Mutational analysis of a nanobody modeled against ribosomal protein bS20

The site on Thermotogota small ribosomal subunit protein bS20 posed a problem of mixed chemistry. Its helices exposed nonpolar side chains among lysines and arginines, so a binder had to cover a greasy surface while accommodating the positive charge around it. The binder was a 117-residue nanobody. All structures and outcomes described here were computed, so every effect on binding is a prediction and none was measured.

Target sequence: MAKSKSTIKRAEQALRKRRVNRSYKTRMKKAIKKVILAAKSGESDEELSEMVREAQALIDKAASKGVIHKNQAARRKSRLVKAVKVINSEA

Starting nanobody: QVQLVESGGGLVQPGGSLRLSCAASRSISSFLMMGWYRQAPGKERESVASHIIGSPPDYADSVKGRFTISRDNAKNTVYLQMNSLKPEDTAVYYCTTISSSTLEISWGQGTQVTVSS

Residues were numbered sequentially along each chain, without an antibody numbering scheme. In the starting model, the binder's Leu32 and Met33 (CDR1) and Ile52 (CDR2) covered a surface that included target Ile36, Leu37 and Ile87. In CDR3, Leu103 lay against target Ile32, Arg76, Arg79 and Leu80, and Ile105 against Ala83 and Val86. Framework Ser47 hydrogen-bonded to target Lys40 and Glu90. Each round mutated the running best and was compared with it.

Round 1. S101N was disfavored by the calculation. Ser101 in CDR3 had made a backbone hydrogen bond to target Arg76, whereas the asparagine variant could not be placed reliably on the target. A backbone bond does not require a particular side chain, so the contacts did not explain the loss. The starting design remained the running best.

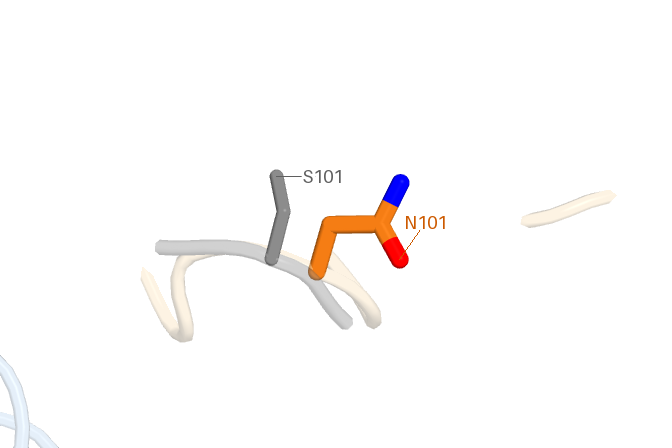
Close-up of S101N, with the old side chain in gray and the new one in orange; target residues, blue in these close-ups, were too distant to be drawn here. Only one of the repeated predictions is pictured each time, with dashes for its possible hydrogen bonds; only those that persist from model to model count as bonds in the text.

Round 2. I52V left predicted binding about the same. Ile52 in CDR2 had rested on target Lys33, Ile36, Leu37 and Lys40. Valine, one carbon shorter, kept these contacts except for Lys33, and the binder's Ser47 lost its hydrogen bond to Lys40. The remaining nonpolar contact apparently sufficed, but the mutation was not carried forward.

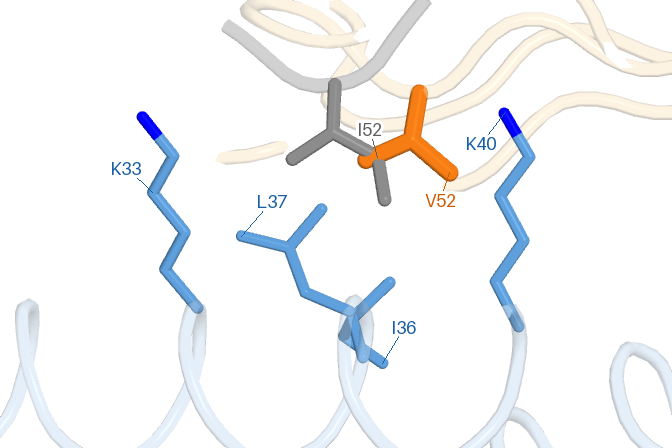
I52V with target Lys33, Ile36, Leu37 and Lys40.

Round 3. I98M + I105D produced a large predicted loss and was dropped. In CDR3, Ile98 had only grazed target Ala83 and Ile87, while Ile105 had sat against Ala83 and Val86. The variant had no dependable binding geometry. Placing a carboxylate on nonpolar surface was a plausible cost, although the methionine may also have contributed.

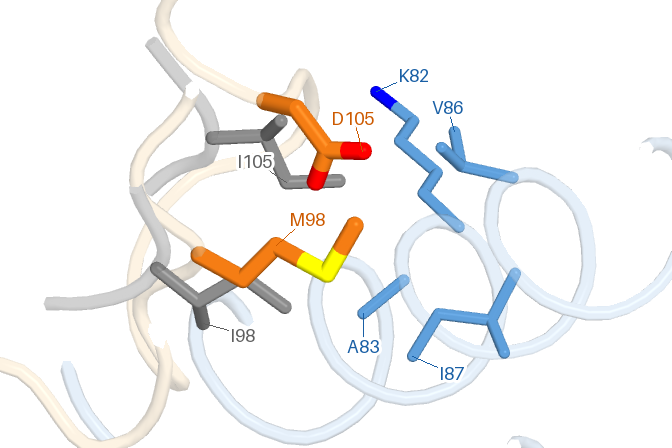
I98M + I105D laid onto the earlier design's pose, with target Lys82, Ala83, Val86 and Ile87.

Round 4. I52K + I105N was far less likely to bind, by the model, and was discarded. The pair replaced nonpolar contacts in both CDR2 and CDR3, and no trustworthy complex emerged. Lysine put a positive charge near target Lys33 and Lys40, and asparagine put a polar amide where isoleucine had covered Ala83 and Val86. Their effects could not be separated.

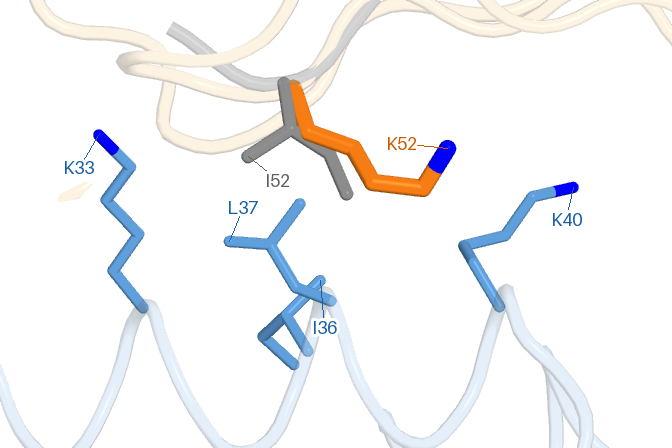
I52K laid onto the earlier design's pose, with target Lys33, Ile36, Leu37 and Lys40.

Round 5. I53V + I105P was a much poorer predicted binder, so the starting design stood. Ile53 in CDR2 had made a backbone hydrogen bond to target Lys33, a role that valine could in principle fill. Proline at 105 restricted the backbone and removed its amide hydrogen, and the variant's placement was uncertain. Every heavy loss so far had involved replacing Ile105, though never alone.

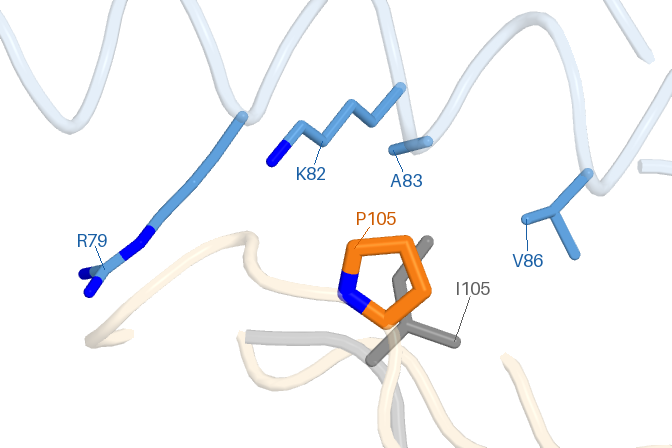
I105P with target Arg79, Lys82, Ala83 and Val86.

Round 6. M33Y gave a predicted gain and became the running best. Met33 in CDR1 had contacted target Ile87. Tyrosine kept that contact and added a hydrogen bond to target Glu90, suggesting that a ring with a polar tip suited this boundary between nonpolar and charged surface. Elsewhere in the binder, Ile98 settled against target Ala83, while Ser47 lost its bond to Lys40.

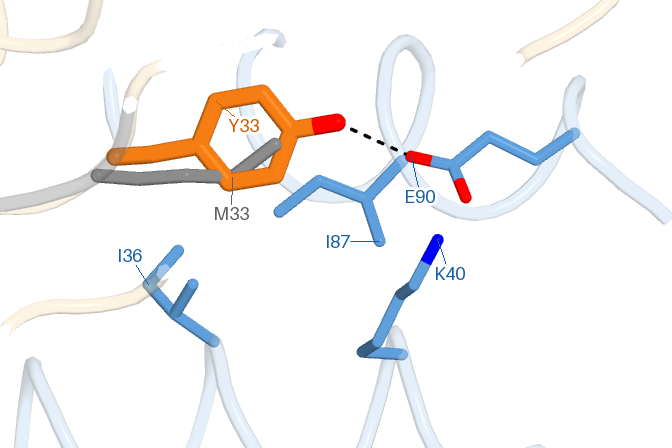
M33Y with target Ile36, Lys40, Ile87 and Glu90.

Round 7. I52D + E104Y was strongly disfavored by the calculation and was set aside. Ile52 had covered target Ile36, Leu37 and Lys40, and Glu104 in CDR3 had only brushed Arg79. The model could not settle on a position for the variant. A short, charged aspartate may have covered the nonpolar patch poorly, and tyrosine removed a negative charge beside a basic residue.

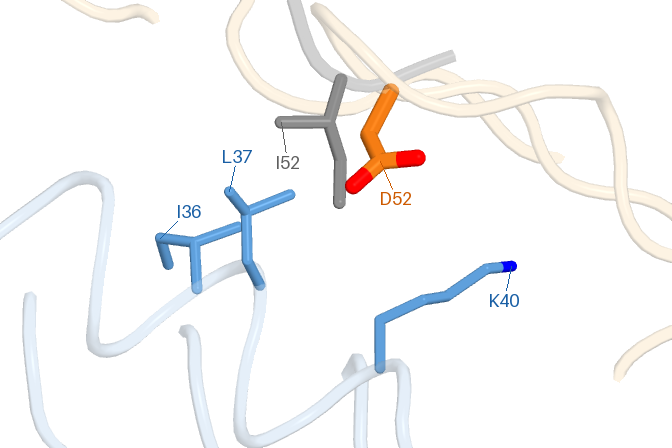
I52D with target Ile36, Leu37 and Lys40.

Round 8. I98R + T102Y brought a large predicted loss, leaving the running best unchanged. In CDR3, Ile98 had lain against target Ala83 and Ile87, and Thr102 had made a backbone hydrogen bond to Arg79. No reliable complex was obtained. Arginine introduced bulk and charge at a nonpolar contact, and tyrosine might have crowded the loop, but neither was tested alone.

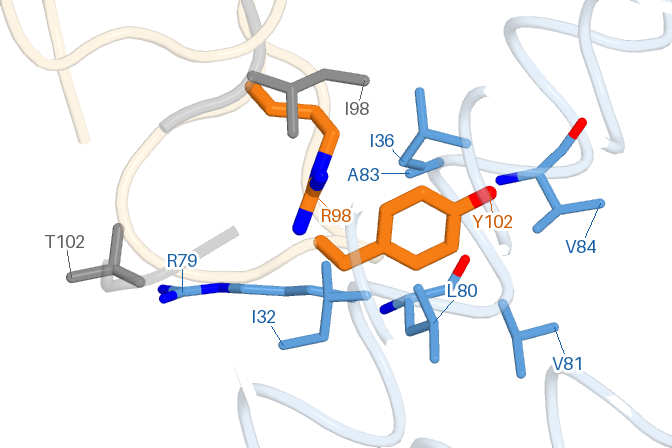
I98R + T102Y laid onto the earlier design's pose, with target residues including Ile32, Ile36, Arg79, Leu80 and Ala83.

Round 9. M34V + I52Y made binding far less likely, by the model, and was not kept. Met34 in CDR1 had no persistent target contact, so any effect of valine was probably indirect, through the nanobody's own structure. Tyrosine at 52 may have been too broad and rigid for the surface at target Ile36, Leu37 and Lys40. The variant's docking was too uncertain to distinguish these explanations.

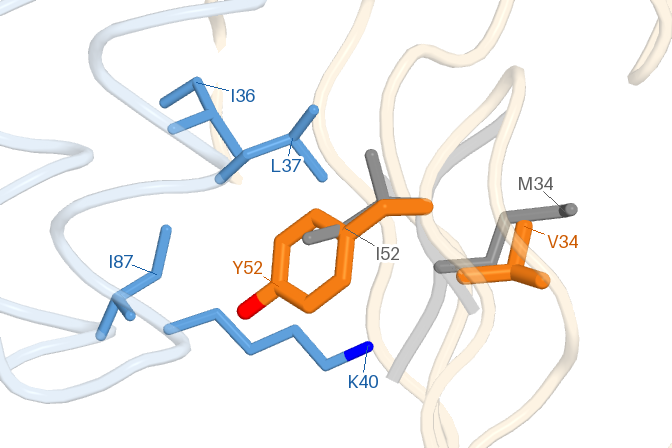
M34V + I52Y with target Ile36, Leu37, Lys40 and Ile87.

Round 10. I53S + S101N was favored by the calculation and became the running best. Ser53 in CDR2 and Asn101 in CDR3 preserved the backbone hydrogen bonds to target Lys33 and Arg76, respectively. The binder's Ser47 regained its bond to target Lys40 but lost contact with Glu90, and Tyr33 also lost its Glu90 bond. These shifts did not clearly explain the gain. S101N had been disfavored alone in round 1, so either Ser53 outweighed it or its effect depended on the surrounding sequence, which now included Tyr33.

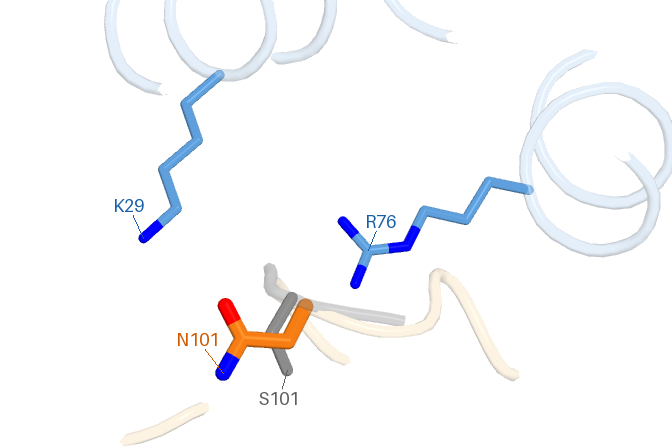
S101N with target Lys29 and Arg76.

Round 11. L32Y + Y33E yielded a much poorer predicted binder and was abandoned. In CDR1, Leu32 had rested on target Lys33 and Ile36, and Tyr33 on Ile87. The variant lacked a well-defined placement. Glutamate replaced an aromatic contact with a negative charge near target Glu90, a likely mismatch, although the larger residue at 32 could also have interfered.

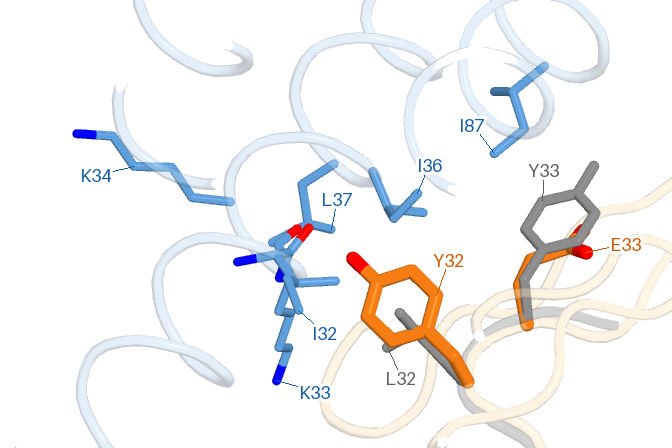
L32Y + Y33E laid onto the earlier design's pose, with target residues including Lys33, Ile36, Leu37 and Ile87.

Round 12. D58Y + N101E registered a predicted loss and was not retained. Asp58 in CDR2 had formed a salt bridge with target Lys40, and tyrosine touched that lysine without pairing with its charge. Glu101 kept the backbone hydrogen bond to target Arg76 but added no salt bridge. The missing ion pair was the most evident explanation.

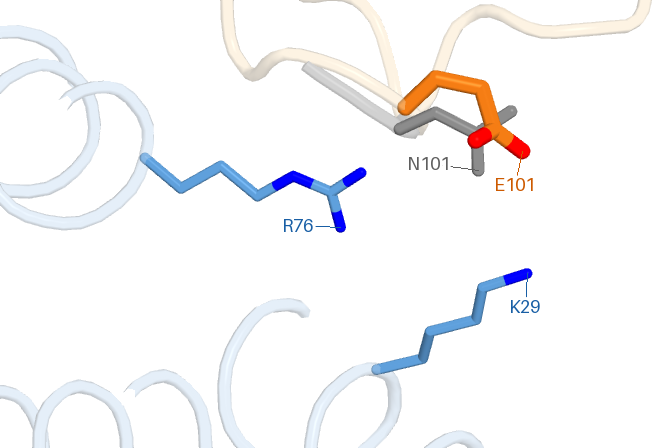
N101E with target Lys29 and Arg76.

Round 13. The calculation strongly disfavored S55G + T102P, and the running best stood. Ser55 in CDR2 had made only marginal contact with target Lys33 and Leu37, while Thr102 in CDR3 had bonded to Arg79 through the backbone. The variant could not be docked with confidence. Proline may have distorted that segment, and glycine may have loosened CDR2.

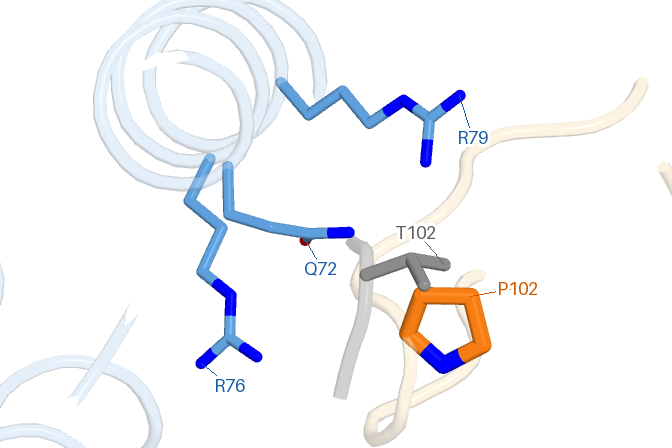
T102P with target Gln72, Arg76 and Arg79.

Round 14. S29D + S100E was a better predicted binder and became the running best. Neither position 29 in CDR1 nor position 100 in CDR3 held a steady target contact before or after mutation, so direct contacts did not account for the gain. Longer-range attraction between the added carboxylates and the basic target was a reasonable inference, with the share of each mutation unknown.

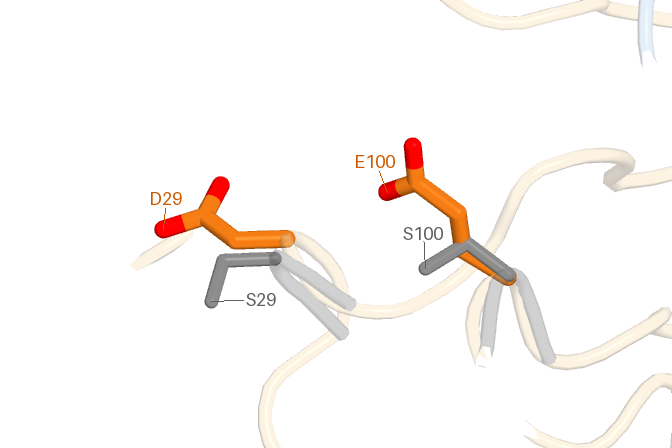
S29D + S100E, with no target residue near enough to be drawn.

Round 15. S53G + N101F was less likely to bind, by the model, and was dropped. The backbone hydrogen bonds to target Lys33 and Arg76 both survived, and Phe101 gained contact with target Lys29. However, the binder's Asp58 lost its salt bridge to Lys40. That loss, or greater CDR2 flexibility from glycine, may have outweighed the new contact.

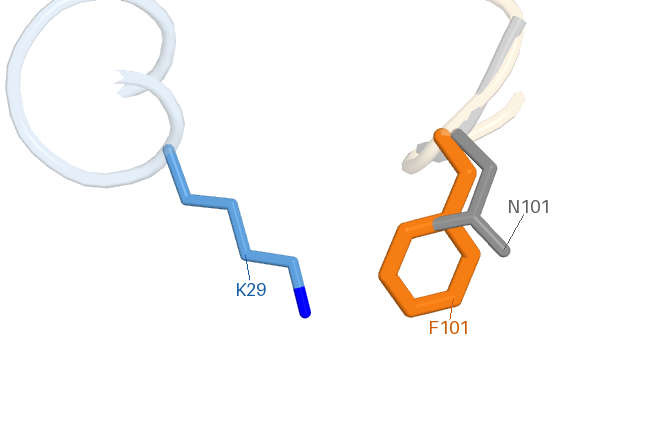
N101F with target Lys29.

Round 16. D58K resulted in a predicted loss and was not adopted. Lysine still touched target Lys40, but like charges now stood where the salt bridge had been, and the binder's Ser50 lost its hydrogen bond to the same residue. This single mutation gave the clearest evidence that position 58 benefited from an acidic side chain.

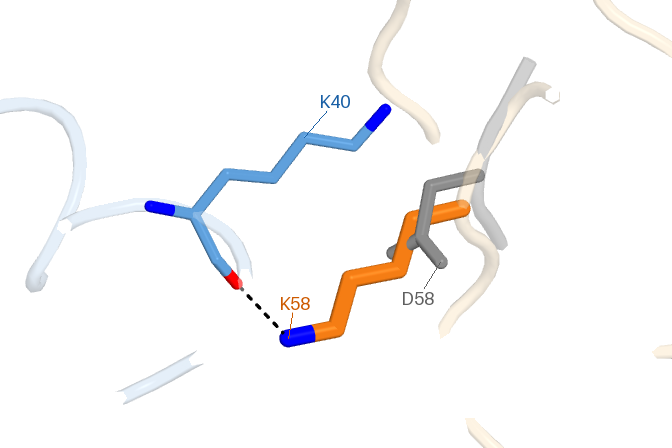
D58K with target Lys40.

Round 17. For I52L + D58P the predicted loss was large, and the pair was discarded. Leu52 kept contact with target Leu37 and Lys40 but no longer reached Ile36. Pro58 touched Lys40 without forming a salt bridge. CDR2 thus gave up both nonpolar and ionic contact, which together could explain the size of the loss.

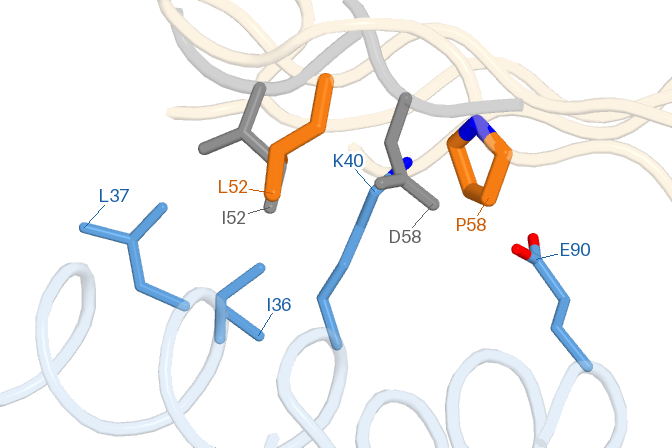
I52L + D58P with target Ile36, Leu37, Lys40 and Glu90.

Round 18. I52R + T102D made little difference to predicted binding and was not carried forward. Arg52 retained contact with target Ile36, Leu37 and Lys40, presumably through its long aliphatic stem, and added hydrogen bonds to Ser41 and the Leu37 backbone. Asp102 kept the backbone bond to target Arg79 and added a salt bridge with it. Against these gains, the binder's Ser53 lost its bond to Lys33 and Asp58 its salt bridge to Lys40, so the changes may have canceled.

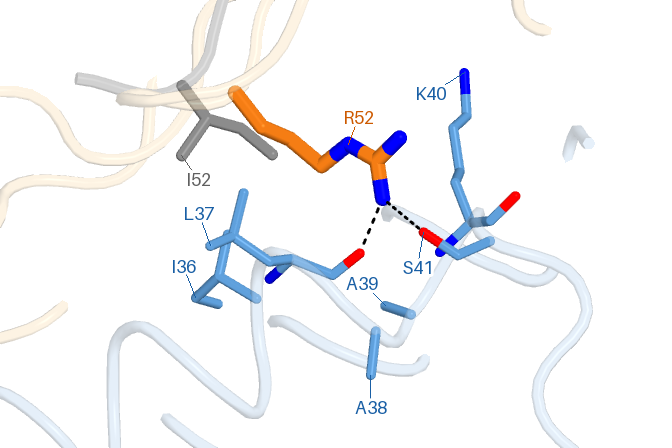
I52R with target residues including Ile36, Leu37, Lys40 and Ser41.

The best design overall came from round 14 and carried S29D + M33Y + I53S + S100E + S101N. It was a far better predicted binder than the starting nanobody, although confidence in its modeled interface was only moderate.

Final nanobody: QVQLVESGGGLVQPGGSLRLSCAASRSIDSFLYMGWYRQAPGKERESVASHISGSPPDYADSVKGRFTISRDNAKNTVYLQMNSLKPEDTAVYYCTTISENTLEISWGQGTQVTVSS

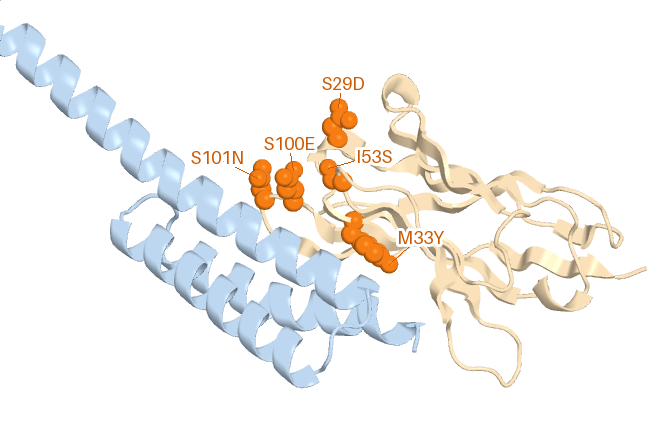
The final complex, with the target in pale blue, the binder in pale orange and the side chains that differed from the start as orange spheres.

The predictions favored a binder that covered the target's nonpolar surface and met its basic surroundings with acidic or polar groups. Binder Leu32, Ile98, Leu103, Ile105 and framework Trp107 supplied hydrophobic cover along the target helices, and tyrosine was preferred to methionine at 33, against target Ile87. Position 52 accommodated isoleucine, valine or, alongside Asp102, arginine, all of which kept contact with target Ile36, Leu37 and Lys40.

Target Lys40 was best served by the binder's Asp58, supported by hydrogen bonds from Ser47 and Ser50. Binder positions 53, 101 and 102 made backbone bonds to target Lys33, Arg76 and Arg79, with small polar side chains in the favored design. Acidic residues at 29 and 100 were favored as a pair, despite lying outside steady contact.

The calculations argued against replacing Asp58, especially with a positive charge. They also disfavored variants with proline at 58, 102 or 105, a charge at 33 or 98, a polar residue at 105, or aspartate, lysine, leucine or tyrosine at 52. These latter cautions all came from paired mutations and could not be assigned firmly to single residues.